Shaping a nanobody against Bacillus Prp

A loop glutamate sits at the centre of this site on the ribosomal processing cysteine protease Prp from Bacillus, offering a binder both its backbone and its charged side chain. Around it lie more acidic residues and a few nonpolar ones.

Target sequence: MIKVSIYKDSDERITSFLVQGHAQFAEPGQDIVCAGVSAVSIGSINAVEELLGIELPVEQRGGGGYLRCTVPNLEDKAMDEKLQLLIRSMISSLESIEREYHSYIKITYHM

Starting nanobody: QVQLVESGGGLVQPGRSLRLSCAASGYTIKYYLMAWYRQAPGKQRELVASIKYRGRTDYADSVKGRFTISRDNGKNTVYLQMNSLKPEDTAVYYCNVVRLNYWGQGTQVTVSS

The structures and binding effects described here are plausible guesses from a structure prediction model, and none has been measured. Numbering runs sequentially along each chain, with no antibody scheme. Every mutation is in the nanobody, and each round is compared with the reference, the best design up to then.

Q: Y31 in CDR1 lies against the target's P57 and P72 and shares a backbone hydrogen bond with its E55. What does Y31Q do?

A: The predicted effect is strongly negative, and the starting design remains the reference. The variant has no reliable modelled pose. Aromatic rings pair well with prolines, and a flexible, polar glutamine probably cannot replace that flat surface.

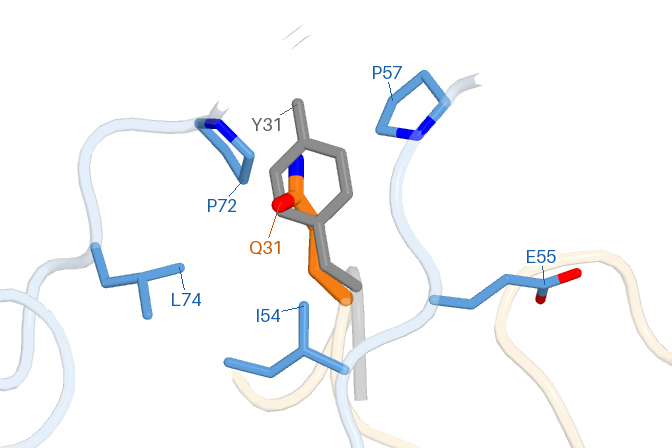
Y31Q near target E55, P57 and P72, with the old side chain gray, the new one orange and target residues blue. Throughout, dashed lines are the polar contacts of just the one model drawn; the description keeps to bonds found in a majority of the models.

Q: R54 in CDR2 rests against target E55, hydrogen-bonds to it through its own backbone, and also bonds to the backbone of target V58. How does R54S fare?

A: A large positive effect is predicted, and this becomes the reference. Serine gives up V58 but keeps the backbone bond to E55 and adds one from its hydroxyl. A short donor seems to suit the carboxylate better than a long, mobile arginine. Elsewhere, the nanobody's R99 gains contact with target L52 and G53.

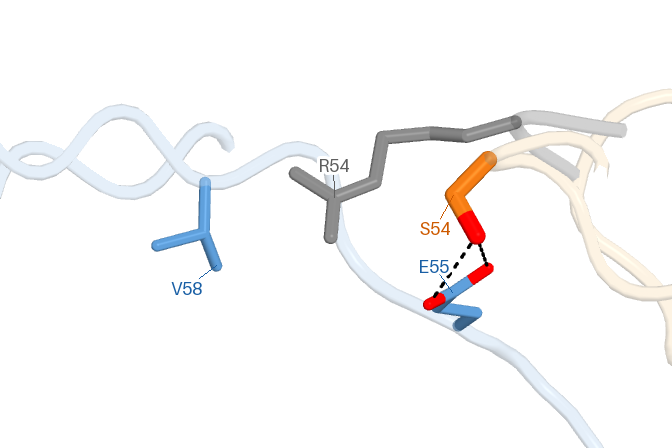
R54S beside target E55 and V58.

Q: In CDR1, I29 has no lasting target contact, while L33 touches target G53 and pairs with it backbone to backbone. What follows from I29L with L33I?

A: The predicted effect is positive, and both mutations are carried forward. I33 keeps the G53 contacts and also meets target E49, while L29 stays off the target. Isoleucine's preference for an extended backbone may support the pairing, though the two mutations cannot be judged separately.

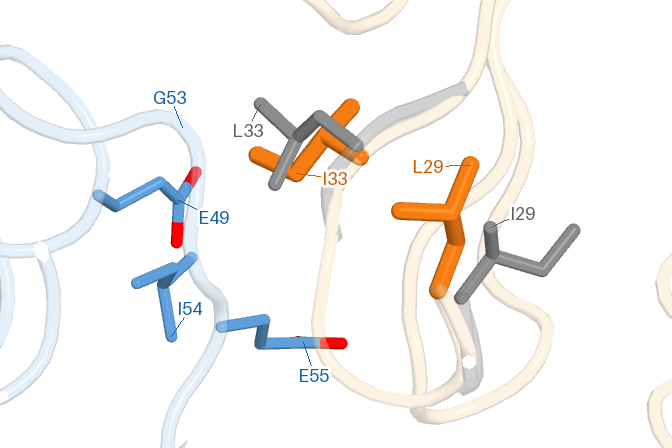
L33I and I29L, with target E49, G53, I54 and E55.

Q: R99 in CDR3 leans on target E50 and hydrogen-bonds to its backbone. What comes of R99K?

A: The predicted effect is about neutral, so the reference stands. Lysine makes the same contacts, suggesting that either long, positive side chain can serve at this helix end.

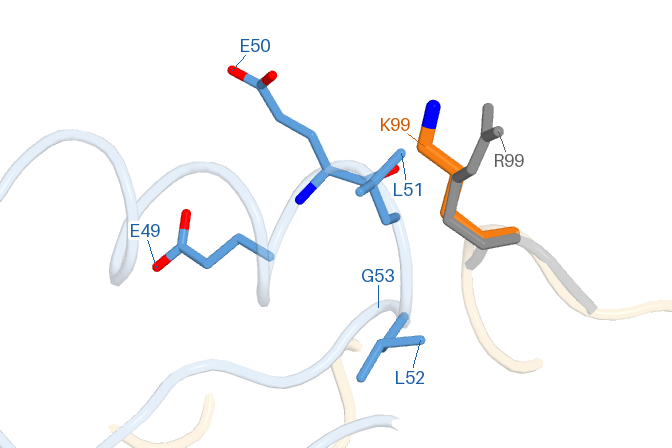
R99K beside target residues E49 through G53.

Q: T28 bonds through its backbone to target E75, I33 meets E49 and G53, Y53 in CDR2 lies against E55 and P57 with a backbone bond to E55, and R99 holds E50. What about T28V, I33V, Y53L and R99E together?

A: Their predicted effect is strongly negative, with no dependable pose, and none is kept. E99 would bring negative charge toward an acidic surface, and L53 removes a ring from beside a proline. Either could hurt, but this round cannot assign blame.

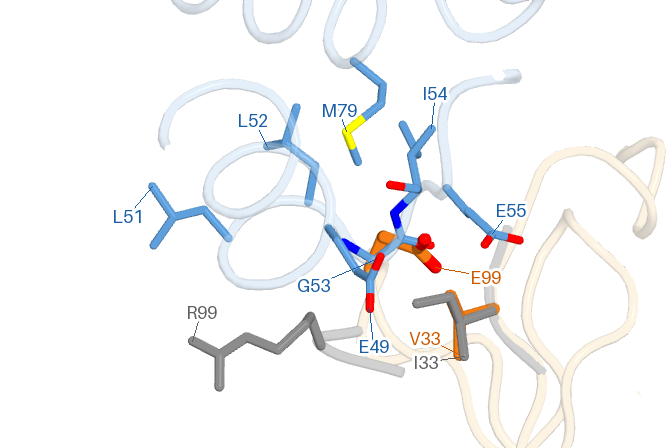
R99E and I33V laid onto the earlier design's pose, near target E49, L52, G53 and M79.

Q: T28 and R99 still engage target E75 and E50. In CDR3, L100 touches target M79 and N101 has no stable contact. What happens with T28A, R99K, L100A and N101G?

A: This set has a positive predicted effect and becomes the reference. A28 retains the backbone bond to E75, which needs no particular side chain. K99 moves to target L51, L52 and G53, A100 only grazes M79, and G101 stays clear. Since R99K alone was neutral, the smaller neighbours may let CDR3 settle differently, but no single mutation can claim the gain.

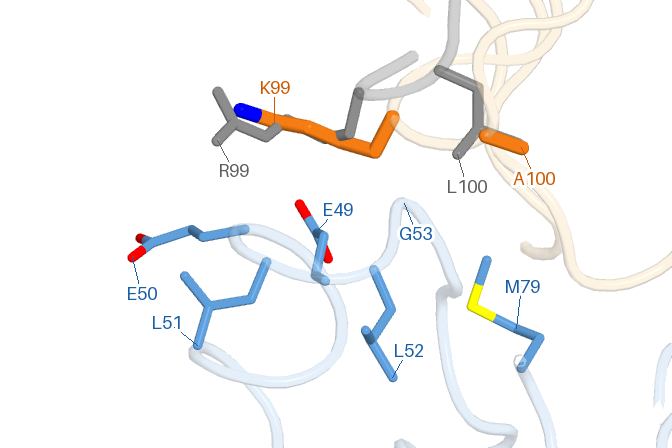
R99K and L100A near target E50, L51, L52, G53 and M79.

Q: Y27 in CDR1 covers target E75 and D76, and I33 meets E49 and G53. K52 in CDR2 touches E55 and forms a salt bridge with E49, while Y102 in CDR3 brushes D76. How do Y27V, I33V, K52V and Y102F fare?

A: The prediction is a large negative effect, and the reference is unchanged. V27 hardly reaches E75, V52 keeps only E55, and F102 leaves the target, while V33 preserves its contacts. The nanobody's R56 now bridges to E49, evidently without making up the loss. Shortening residues 27 and 52 is the likeliest cause.

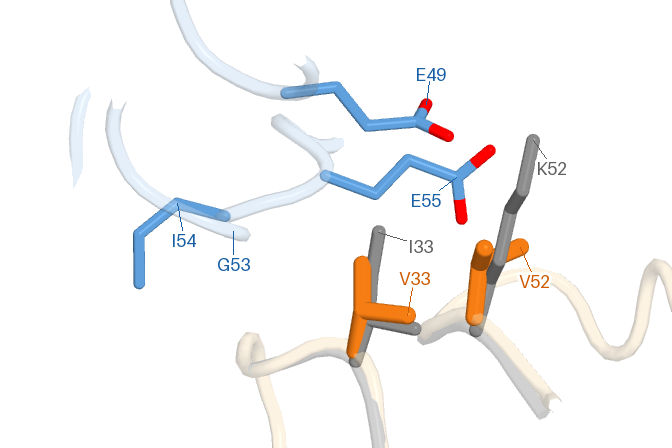
I33V and K52V beside target E49, G53 and E55.

Q: Y27 and K52 hold those same acidic residues, Y32 in CDR1 sits against target I54 and M79, and K99 lies along L51, L52 and G53. What results from Y27A, Y32M, K52L and K99R?

A: Together they have a strongly negative predicted effect and are dropped. A27 retains only D76, M32 just skims G53, and L52 loses E49. R99 adds contact with E50, and the nanobody's V2 and A100 meet target D76 and M79. These additions apparently cannot offset losing the rings and the salt bridge.

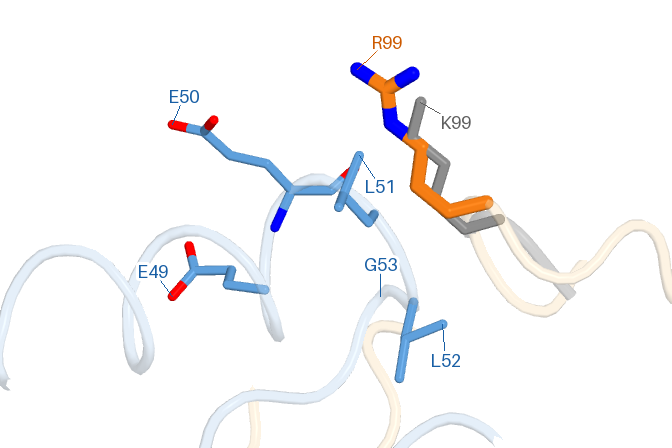
K99R alongside target residues E49 through G53.

Q: With Y27 against target E75 and D76, and K52 against E49 and E55, what does Y27F plus K52L do?

A: For this pair the predicted effect is strongly negative, so the reference holds. F27 makes only faint contact with E75, and A28 loses its backbone bond there. The nanobody's L52 touches only E55, and R56 again turns to E49. Both mutations remove polar groups facing carboxylates, so both may contribute.

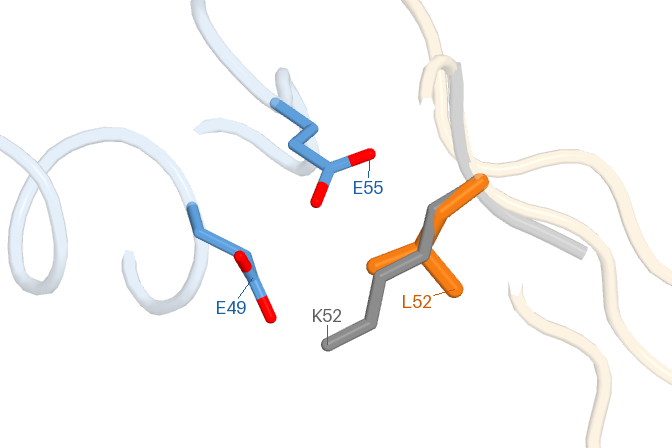
K52L beside target E49 and E55.

Q: Y27 covers target E75 and D76, and Y32 contacts I54 and M79. What if both lose their hydroxyls, through Y27F and Y32F?

A: A large negative effect is predicted, and neither is adopted. F32 keeps its contacts and adds target L74, whereas F27 again slips almost out of contact. That points toward position 27, where the acidic loop may prefer a ring with a polar group, though a cost from Y32F is not excluded.

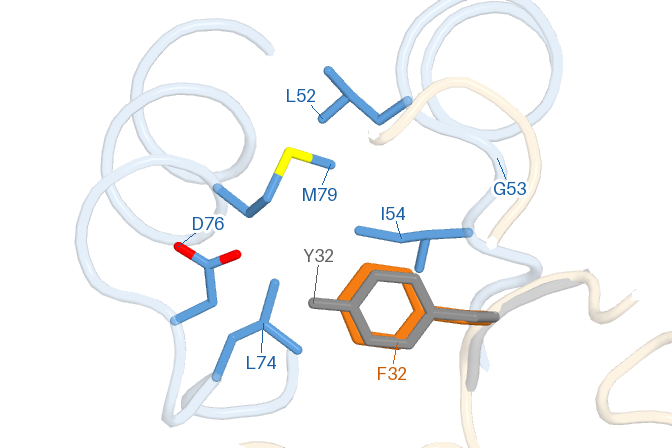
Y32F near target I54, L74, D76 and M79.

Q: I33 touches target E49 and G53 and pairs with the G53 backbone. How does I33F compare?

A: Its predicted effect is negative, and isoleucine stays. The ring keeps those contacts and extends to target I54 and E55, but the nanobody's K52 loses its close packing with E49. The extra bulk may crowd that lysine, so a wider footprint need not help.

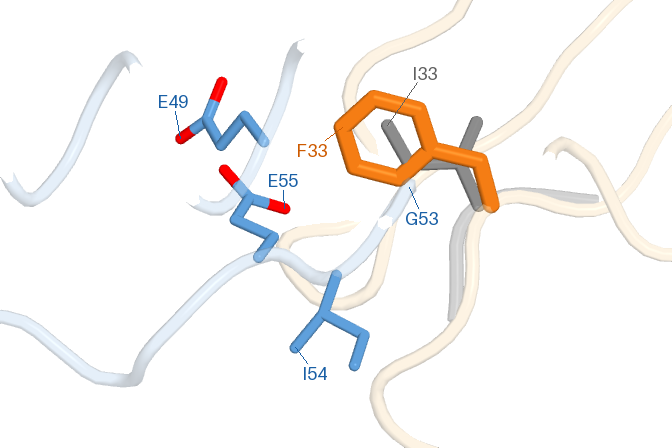
I33F beside target E49, G53, I54 and E55.

Q: Y27 lies across target E75 and D76. What does Y27W bring?

A: The predicted effect is essentially nil, and the reference keeps tyrosine. Tryptophan covers both residues. Like tyrosine, and unlike phenylalanine, it is an aromatic with a hydrogen-bond donor, which may explain the tolerance, although no such bond is seen.

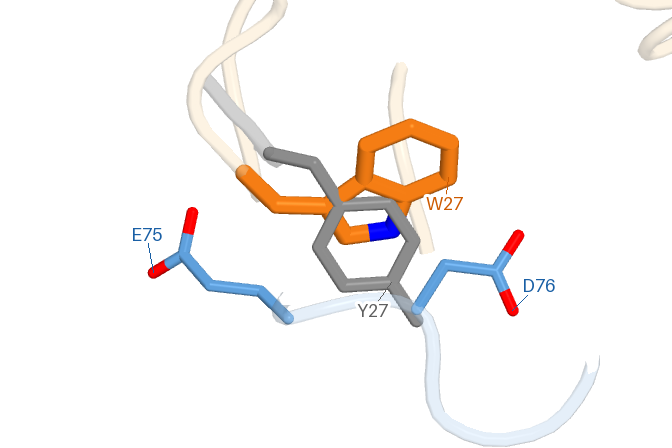
Y27W beside target E75 and D76.

Q: I33 contacts target E49 and G53, and R56 in CDR2 forms a salt bridge with E55. What follows from I33M with R56H?

A: The pair is negative in predicted effect and is set aside. M33 keeps E49 and the backbone bond but no longer nestles against G53, and H56 has no lasting contact. Histidine is shorter and mostly uncharged, so the lost salt bridge is a plausible cause, as is the looser fit at 33.

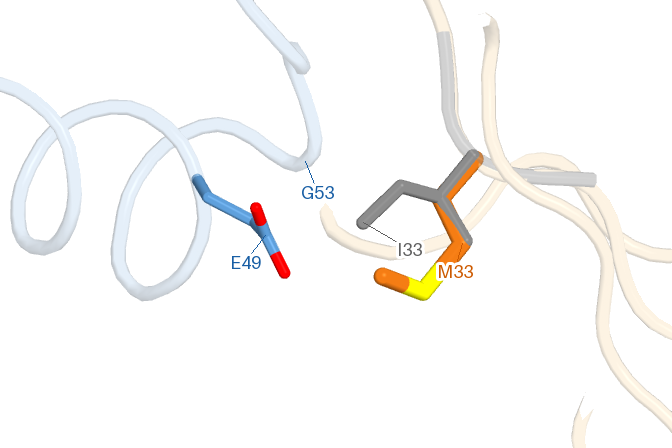
I33M beside target E49 and G53.

Q: Y32 rests on target I54 and M79. What happens with Y32Q?

A: The predicted effect is negative, leaving the reference in place. Glutamine trades those contacts for hydrogen bonds to the backbone of target L52 and G53, and the nanobody's Y27 loses touch with E75. Covering the nonpolar patch seems worth more than the new bonds.

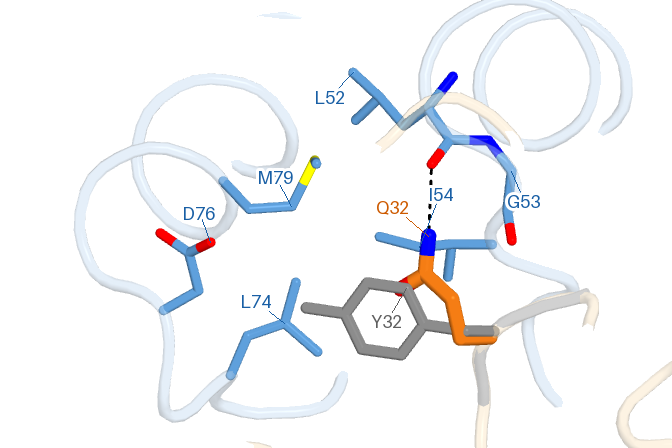
Y32Q near target L52, G53, I54 and M79.

Q: Y32 meets target I54 and M79, K52 bridges to E49 and touches E55, K99 follows L51 through G53, and Y102 grazes D76. How do Y32F, K52Q, K99F and Y102N fare?

A: Here the predicted effect is strongly negative, and all are discarded. No trustworthy pose emerges, so contacts cannot explain the result. Removing two positive charges opposite an acidic site is a reasonable suspect.

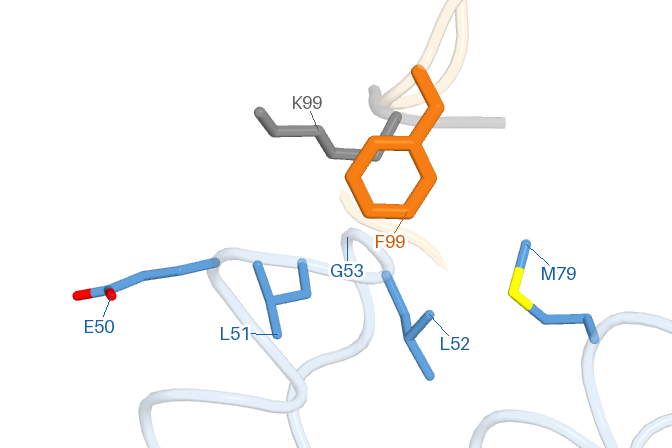
K99F laid onto the earlier design's pose, near target E50, L51, L52 and G53.

Q: S54 hydrogen-bonds to target E55 through both backbone and side chain. What does S54V do?

A: A negative effect is predicted, and serine is retained. Valine keeps the backbone bond and touches E55, but has no hydroxyl to offer. With the arginine comparison, this suggests the position favors a small donor.

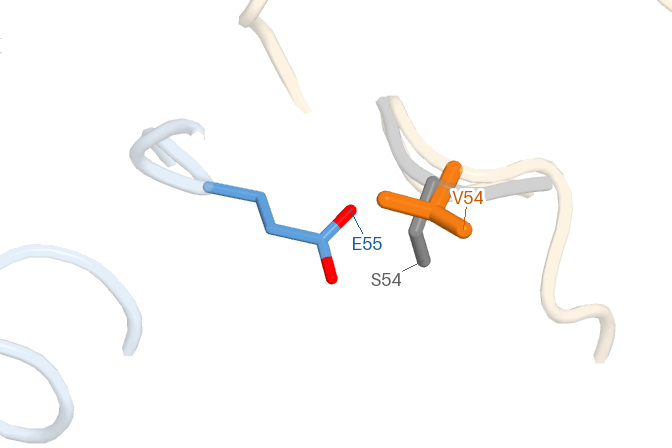
S54V beside target E55.

The best design overall is the reference from round six, carrying T28A, I29L, L33I, R54S, R99K, L100A and N101G. Its modelled interface is confident, and its predicted gain over the start is large.

Final nanobody: QVQLVESGGGLVQPGRSLRLSCAASGYALKYYIMAWYRQAPGKQRELVASIKYSGRTDYADSVKGRFTISRDNGKNTVYLQMNSLKPEDTAVYYCNVVKAGYWGQGTQVTVSS

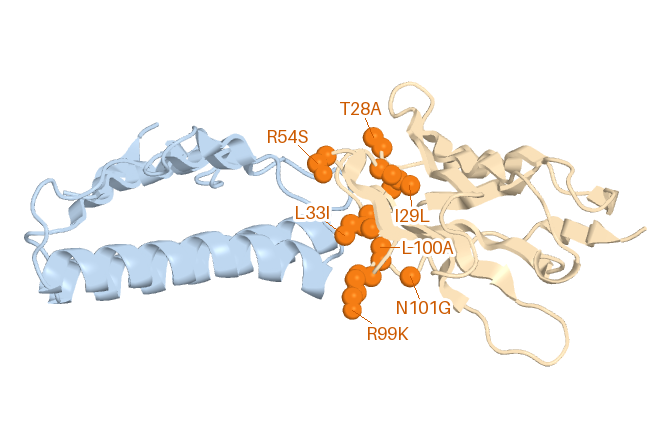
The final complex, with the target pale blue, the nanobody pale orange and side chains that differ from the start as orange spheres.

So what does this target want from a binder? The predictions favor backbone pairing with its G53 and E55, through nanobody positions 33 and 31, and a small hydrogen-bond donor at 54 for the E55 carboxylate. They favor positive side chains at 52 and 56, facing target E49 and E55, although neither position was changed alone. Lysine or arginine suits 99, at the helix end.

Aromatic rings supply much of the remaining modelled contact: nanobody Y31 against target P57 and P72, Y32 against I54 and M79, and Y53, also never changed alone, against E55 and P57. Tyrosine or tryptophan at 27 suits the target's E75 and D76. Isoleucine fits at 33, and small residues are accepted at 28, 100 and 101.

The predictions argue against glutamine at 31 or 32, a bulky ring at 33, and valine at 54. Less certainly, since these changes came in combinations, they also disfavor nonpolar replacements at 27 and the loss of positive charge facing this acidic surface.